The target is a putative quinol monooxygenase from Clostridioides mangenotii.

Target sequence: MIKIIAKFFIKENELDNALNLCERLVVETRKEDGCISYEVYQDKSYKNQIVILEEWKNQDCLDNHSQADHFKYYVPQIVELSKDKTTNFYTKII

Starting minibinder sequence: SALAAVDRLERVLTKPLREVNAKANIEFYAKYVAINKMKSKKLRKAAMARLERDHKAFNKAHRKVNDKVYAVIYPLRREARRIDGEQQQ

Folding the sequences together gives this model.
């Protein structure tokens, strides 16, 4: 199981546009085999900072996700609406 | 509070815009998927370029309407902050 934390620092006045794209990305991603969870959260203090919290069965499922049409279509657009993005990958140790 | 009233108004005024944008994104994505299934590289490239232009034109028109809504909201939010700040004093 692979845990992913993808953080987006959304540009001023682009939050609604970014969230619309995120909603479409979530709907399609949750249909994928091996997607255990895929959720979007907003920072309590900085409304334009959002995170996508992801859980994937294994690396093969994650590799398939990165090649999916909805990934290739929506993610670059969300990145364009962002000032910055960070992505970190985790495995469960406890 | 005055800010809470403006927040409610903002949600009401922007709801149709969010719905139109969400529907458009579904439709643009469906076209993207169909274009990716085309066998001709030349036709696929031309179709993708057209999709990108149409999507940009849609986003530009959508942003213009969105800006008009916020031209109403921003002054109201500024006044609401003033009102709420006076009530805290």
């Amino acid at each position: 199981m692979i845990k992913i934390i993808a953080k987006f620092f959304i540009k001023e006045n682009e939050l609604d546009n970014a969230l619309n794209l995120c909603e479409r990305l979530v709907v399609e991603t949750r249909k994928e085999d091996g997607c255990i969870s895929y959720e979007v959260y907003q920072d309590k203090s900085y409304k334009n900072q959002i995170v996508i919290l992801e859980e994937w069965k294994n690396q093969d499922c994650l590799d398939n996700h990165s090649q999916a049409d909805h990934f290739k279509y929506y993610v670059p657009q969300i990145v364009e609406l962002s000032k910055d993005k960070t992505t970190n990958f985790y495995t469960k140790i406890i | 509070s005055a800010l809470a009233a403006v927040d409610r108004l903002e949600r009401v005024l922007t709801k149709p815009l969010r719905e139109v944008n969400a529907k458009a994104n579904i439709e643009f994505y469906a076209k993207y998927v169909a274009i990716n299934k085309m066998k001709s590289k030349k036709l696929r490239k031309a179709a993708m370029a057209r999709l990108e232009r149409d999507h940009k034109a849609f986003n530009k028109a959508h942003r213009k309407v969105n800006d008009k809504v916020y031209a109403v909201i921003y002054p109201l939010r500024r006044e609401a902050r003033r009102i709420d700040g006076e009530q805290q004093q």

All structures and outcomes here are computed predictions, not laboratory measurements.

In which direction do the binder swaps Tyr32Leu and Val33Asn shift affinity? Tyr32, in the first helix, rests against the target's Asp69 and Tyr73, while Val33 only grazes Asp69.

Result: Downward; predicted affinity drops, and the starting design remains the running best. The variant cannot be placed reliably on the target. Leucine may be a poor substitute for a broad ring beside Tyr73, though either swap could be responsible.

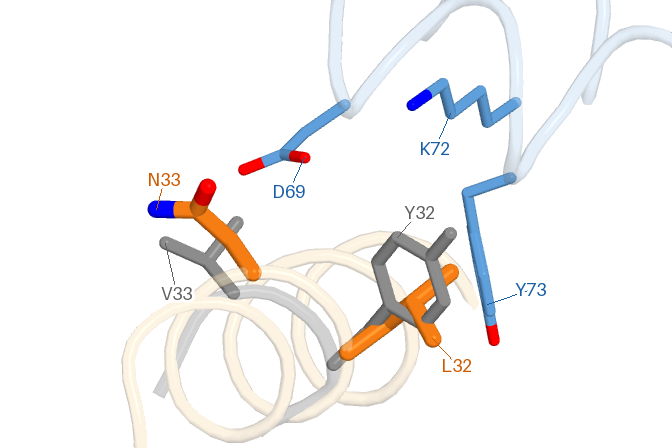
Tyr32Leu and Val33Asn overlaid on the earlier pose near Asp69, Lys72 and Tyr73, with old side chains gray, new ones orange and target residues blue. The close-ups each come from a single predicted structure, whose polar contacts are dashed; the discussion ignores those that don't recur across predictions.

How would Glu10Arg and Asn21His, both in the first helix, change the interaction? Glu10 has no lasting contact, and Asn21 brushes the target's Asn17 and Asn20.

Result: They are predicted to strengthen it greatly, and both are carried forward. Arg10 forms a salt bridge with the target's Asp16, which also gains bonds from binder Thr14 and Arg18. His21 lies against Asn17 and Leu21 and hydrogen-bonds to Asn20. Binder Tyr74 loses its bond to the target's Asn13. Matching Asp16's negative charge and filling space with a polar ring could both contribute.

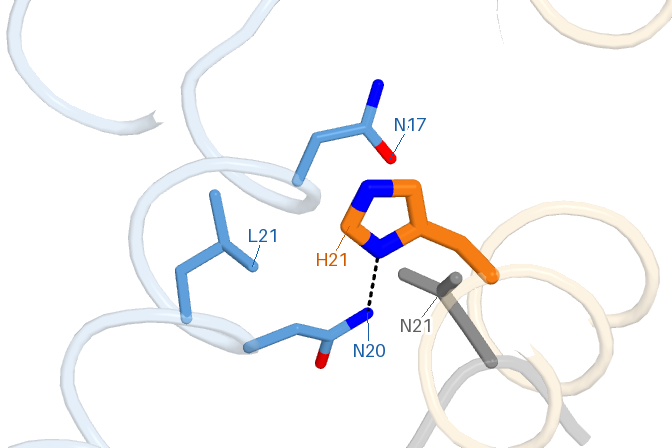
Asn21His with the target's Asn17, Asn20 and Leu21.

What is the verdict on Arg18Glu with Phe28Pro? Arg18 forms a salt bridge with the target's Asp16 and bonds through its own backbone to Asn20. Phe28 leans on the target's Tyr73.

Result: Highly detrimental to predicted binding, so the running best stands. No dependable pose emerges. Glutamate probably repels Asp16, while proline removes an aromatic contact and tends to break helices.

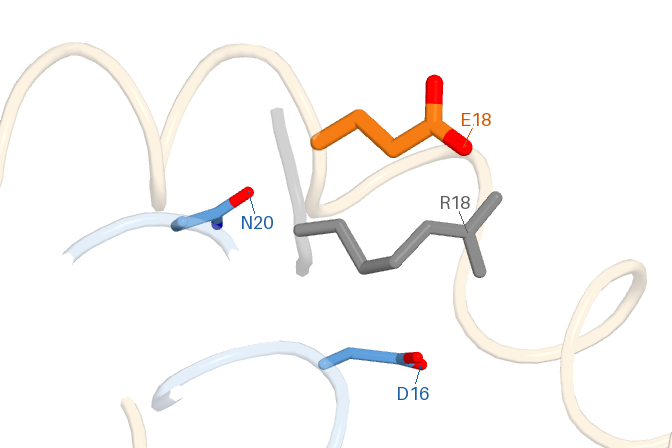
Arg18Glu overlaid on the earlier pose, with the target's Asp16 and Asn20.

Is the variant with Arg10Lys and Tyr29Lys an improvement over the running best? Arg10 pairs with the target's Asp16. Tyr29, further along the first helix, nestles among the target's Glu28, Asp69, His70, Tyr73 and Tyr74.

Result: No, it is predicted to be a large step backward and is dropped. Its position on the target is uncertain. Lysine preserves the charge at position 10, so the likelier cause is trading Tyr29's well-surrounded ring for a flexible, charged chain.

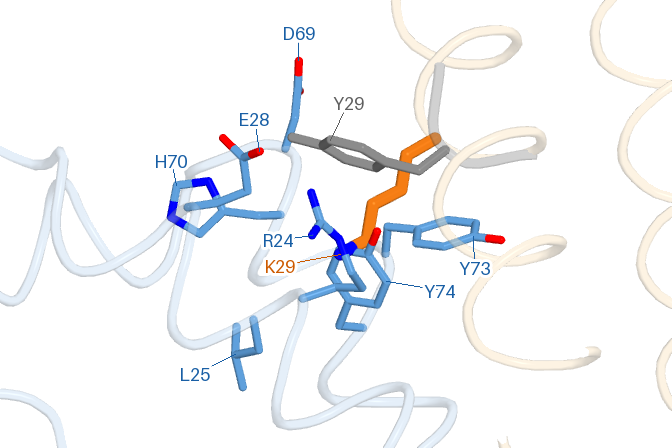
Tyr29Lys overlaid on the earlier pose, with target residues including Glu28, His70, Tyr73 and Tyr74.

Is complex formation favoured or disfavoured by Phe28Trp and His62Ser? Phe28 contacts the target's Tyr73, and His62, in the second helix, just reaches its Asn17.

Result: Strongly disfavoured in the prediction; neither swap is kept. No convincing arrangement of the complex appears. Tryptophan may be too bulky beside Tyr73, although the serine's share is unknown.

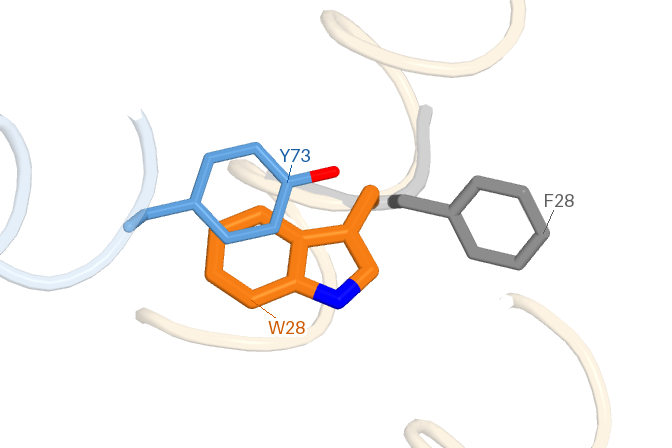
Phe28Trp overlaid on the earlier pose, with the target's Tyr73.

Which way do Val20Ala and Asn66Gln move affinity? Val20 has no regular partner on the target. Asn66, in the second helix, hydrogen-bonds to the backbone of the target's Asn13.

Result: Upward; affinity likely rises, and this variant becomes the running best. Gln66 keeps that bond and adds one to the target's Asn17, while Ala20 also makes no lasting contact. Binder Tyr74 regains its bond to Asn13, though some packing on the target's Leu21 is lost. Glutamine's extra carbon plausibly lets its amide reach further, but an indirect benefit from helix-friendly alanine is also possible.

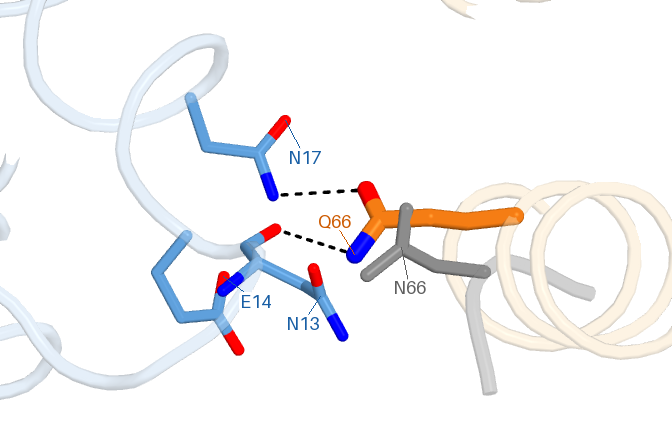
Asn66Gln with the target's Asn13, Glu14 and Asn17.

What would Tyr29Met and Tyr32Phe do to the interaction? Both tyrosines touch the target's Asp69 and Tyr73. Tyr29 also contacts its Glu28, His70 and Tyr74, and hydrogen-bonds to the His70 backbone.

Result: They are expected to weaken it severely and are discarded. The variant finds no trustworthy pose. Both swaps remove a hydroxyl, and methionine also gives up the ring, suggesting that hydrophobic bulk alone does not satisfy this patch.

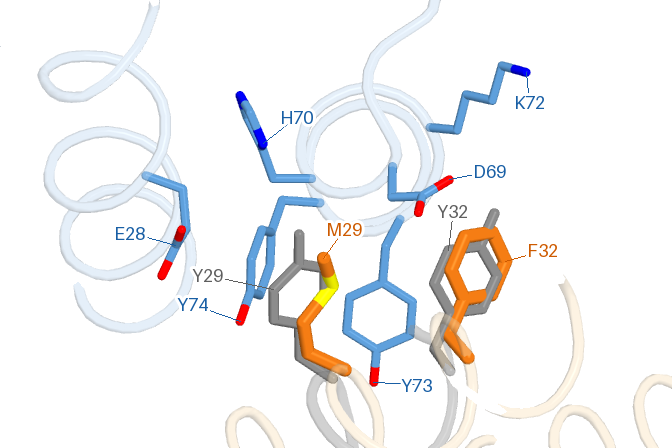
Tyr29Met and Tyr32Phe with target residues including Asp69, His70, Tyr73 and Tyr74.

What is the verdict on Arg63Tyr with Tyr74Asn, both in the second helix? Arg63 makes a salt bridge with the target's Glu14. Binder Tyr74 rests on the target's Asn13 and hydrogen-bonds to it.

Result: Very detrimental to modelled binding; the running best is unchanged. The binder has no well-defined placement. Tyrosine cannot replace arginine's charge opposite Glu14, which may matter, but this variant cannot separate the two swaps.

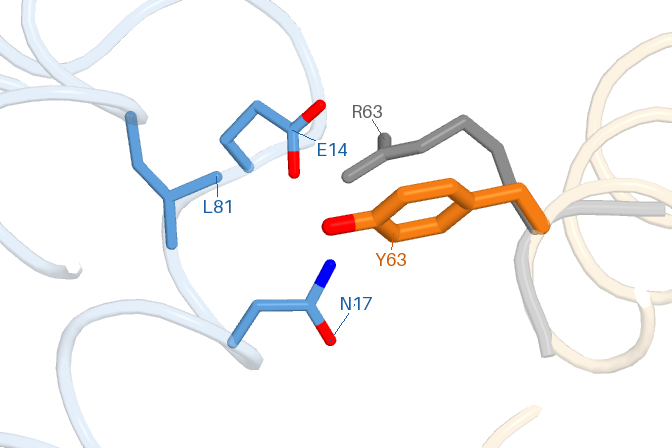
Arg63Tyr overlaid on the earlier pose, with the target's Glu14, Asn17 and Leu81.

Does pairing Asn25His with Tyr74Asn improve on the running best? Asn25, in the first helix, bonds through its backbone to the target's Tyr74. The binder's own Tyr74 engages the target's Asn13.

Result: Yes, it is a predicted improvement, and both swaps are kept. His25 sits against the target's Leu21 and hydrogen-bonds to Tyr73, which loses its bond to binder His55. Binder His21 and Phe28 settle against Leu21 and Tyr73, respectively. Asn74 only skims the target's Glu12 and Asn13, so histidine's combination of packing and bonding is the likelier benefit. Asn74 is tolerated here, which points toward Arg63Tyr as the previous variant's problem.

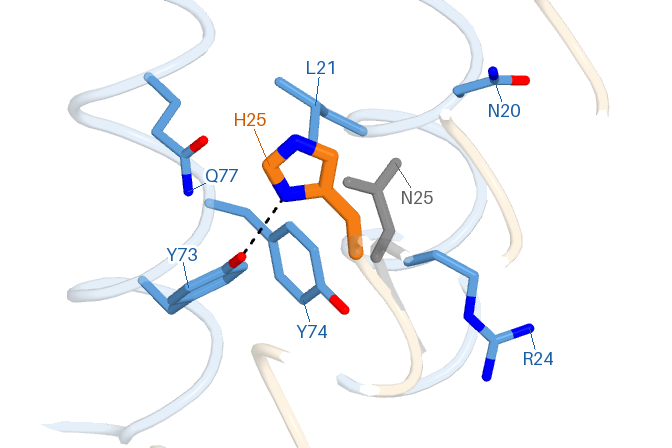
Asn25His with target residues including Leu21, Tyr73 and Tyr74.

Do Arg18Thr and His62Asp favour or disfavour complex formation? Arg18 lies along the target's Asp16 and bonds through its backbone to Asn20. His62 lightly touches the target's Asn17.

Result: They disfavour it in the prediction and are set aside. Thr18 retains the backbone bond but not the Asp16 contact. Asp62 bonds to Asn17, while binder Gln66 loses its bonds to Asn13 and Asn17. Aspartate may compete with Gln66, and both swaps make the binder more negative near an acidic surface.

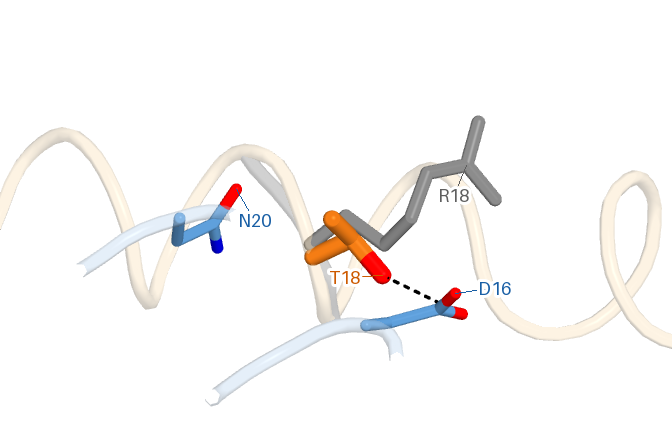
Arg18Thr with the target's Asp16 and Asn20.

In which direction do Tyr29His and Arg77Met shift affinity? Tyr29 fills its site around the target's His70, Tyr73 and Tyr74. Arg77, in the second helix, hydrogen-bonds to the target's Asn13.

Result: Sharply downward, by prediction, so the running best stays. His29 has no persistent contact, and Met77 merely grazes the target's Asn20 and Glu23. Histidine is probably too short to reproduce tyrosine's packing and reach to the His70 backbone, and methionine cannot donate arginine's bond.

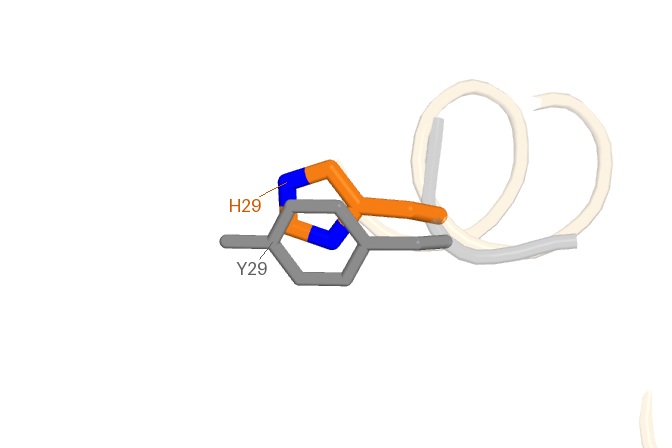
Tyr29His with the old binder overlaid on the new pose and no target residue close enough to draw.

How would His21Gln and His62Ser change the interaction? His21 packs against the target's Asn17 and Leu21 and bonds to Asn20, whereas His62 only brushes Asn17.

Result: They would likely weaken it and are not kept. Gln21 makes only glancing contact with Asn17 and Asn20, Ser62 has no stable partner, and binder His25 and Phe28 lose their hold on the target's Tyr73. The flat ring at position 21 seems to fit better than an amide. A pose survives with Ser62, making Phe28Trp the stronger suspect in their earlier pairing.

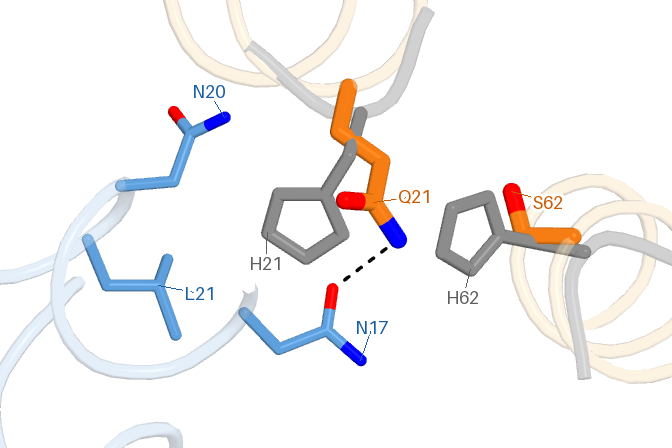
His21Gln and His62Ser with the target's Asn17, Asn20 and Leu21.

What is the verdict on Ala5Glu with Lys64Ala? Ala5 is in the first helix and Lys64 in the second, and neither consistently touches the target.

Result: Neutral; predicted binding is about the same, and the running best is retained. Neither new residue engages the target, so these changes in charge are probably too remote to matter.

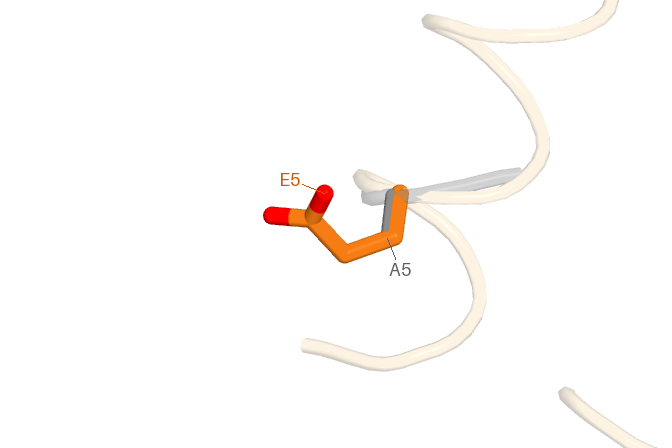
Ala5Glu, with no target residue close enough to draw.

Is the variant with His25Asn and Gln66Ser an improvement over the running best? His25 contacts the target's Leu21 and bonds to Tyr73. Gln66 bonds to the target's Glu14, Asn17 and Asn13 backbone.

Result: No, it is a predicted step backward and is dropped. Asn25 returns to its backbone bond with the target's Tyr74, binder Phe28 slips off Tyr73, and Ser66 has no lasting contact. Both smaller side chains appear to fall short of their predecessors' partners.

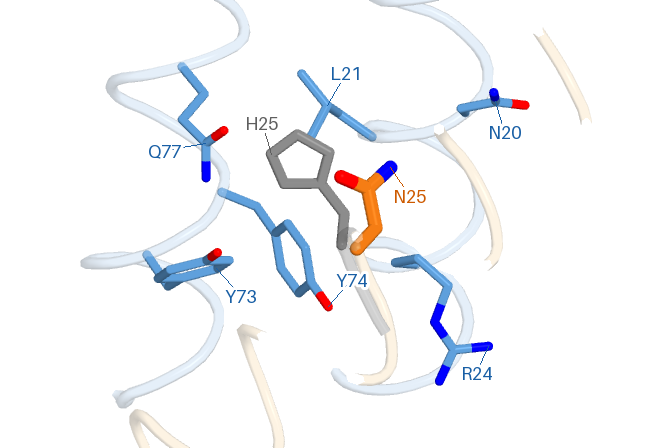
His25Asn with target residues including Leu21, Tyr73 and Tyr74.

Is complex formation favoured or disfavoured by Tyr29Arg and Arg77Ala? Tyr29 packs among the target's Glu28, Asp69, His70, Tyr73 and Tyr74, and Arg77 bonds to its Asn13.

Result: Heavily disfavoured in the prediction, leaving the running best in place. The binder adopts a different pose, in which neither new residue holds a contact. Despite the nearby acids, this site seems to need tyrosine's shape more than a positive charge, though losing Arg77's bond may also contribute.

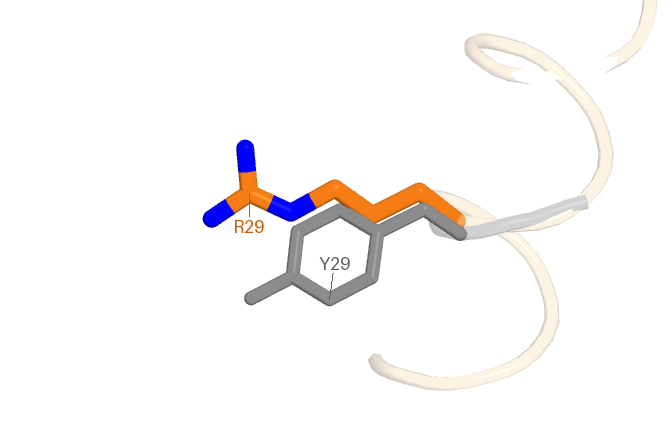
Tyr29Arg with the old binder overlaid on the new pose and no target residue close enough to draw.

Which way do Asn36Trp and Gln66Trp move affinity? Asn36, in the first helix, hydrogen-bonds to the target's Asp69. Gln66 bonds to its Asn13, Glu14 and Asn17.

Result: Downward; expected affinity drops, and neither swap is adopted. Trp36 scarcely reaches Asp69. Trp66 keeps the bond to the Asn13 backbone and lies against the target's Asp16 and Asn17, but loses the other bonds. Added bulk apparently does not repay lost hydrogen bonds on these polar surfaces.

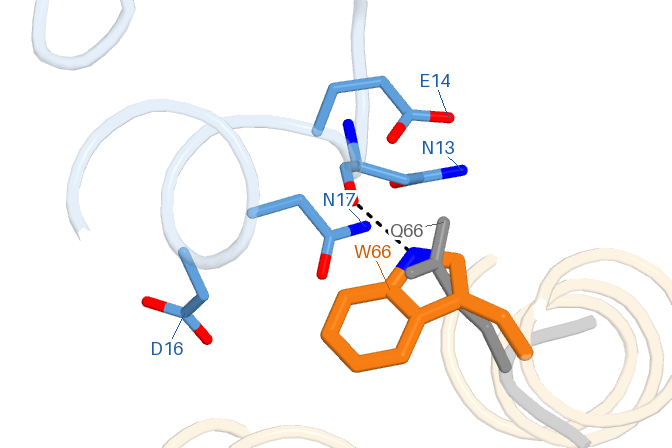
Gln66Trp with the target's Asn13, Glu14, Asp16 and Asn17.

How would Tyr32Met and Tyr70Arg change the interaction? Tyr32 rests on the target's Asp69 and Tyr73, and Tyr70, in the second helix, on its Asn13.

Result: They are predicted to weaken it greatly and are discarded. Met32 keeps the same partners, and Arg70 still touches Asn13 and adds a bond to its backbone. However, binder Gln66 and Arg77 lose their bonds to Asn13, and Thr14 its bond to the target's Asp16. Arg70 may displace its neighbours, but the contacts do not fully explain so large a decline.

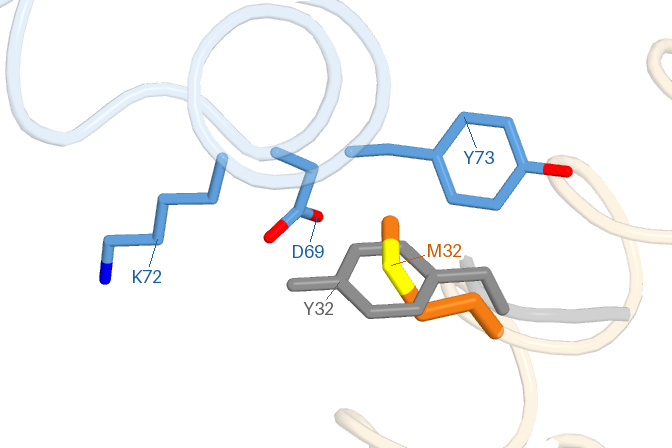
Tyr32Met with the target's Asp69, Lys72 and Tyr73.

The best design overall carries Glu10Arg, Val20Ala, Asn21His, Asn25His, Asn66Gln and Tyr74Asn. It is predicted to bind far better than the starting design, with a confidently modelled interface.

Final sequence: SALAAVDRLRRVLTKPLREAHAKAHIEFYAKYVAINKMKSKKLRKAAMARLERDHKAFNKAHRKVQDKVYAVINPLRREARRIDGEQQQ

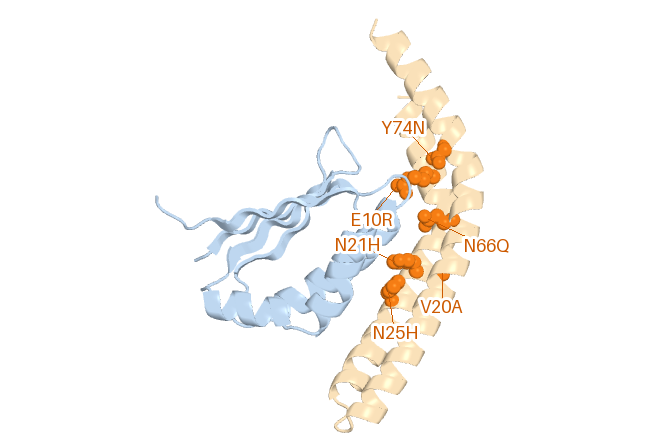
The whole final complex, with the target pale blue, the binder pale orange and side chains that differ from the start as orange spheres.

Because swaps came in pairs, individual roles are inferred. The predictions favour an aromatic cluster on the binder's first helix: Tyr29 among the target's Glu28, Asp69, His70, Tyr73 and Tyr74, with Phe28 and Tyr32 against Tyr73. Every variant replacing one of these three fares worse. Binder His21 and His25 supply rings that both pack on the target's Leu21 and form hydrogen bonds, while Asn36 offers a small polar partner for Asp69.

Around the target's Asp16, the predictions favour arginines at binder positions 10 and 18, supported by Thr14. The second helix is best served by Gln66 reaching the target's Asn13, Glu14 and Asn17, with Tyr70 and Arg77 also engaging Asn13. Binder positions 5, 20, 64 and 74 look more forgiving. The predictions argue against acidic side chains facing Asp16, proline within the first helix, tryptophan in place of polar contacts, and shorter side chains at positions 25 and 66.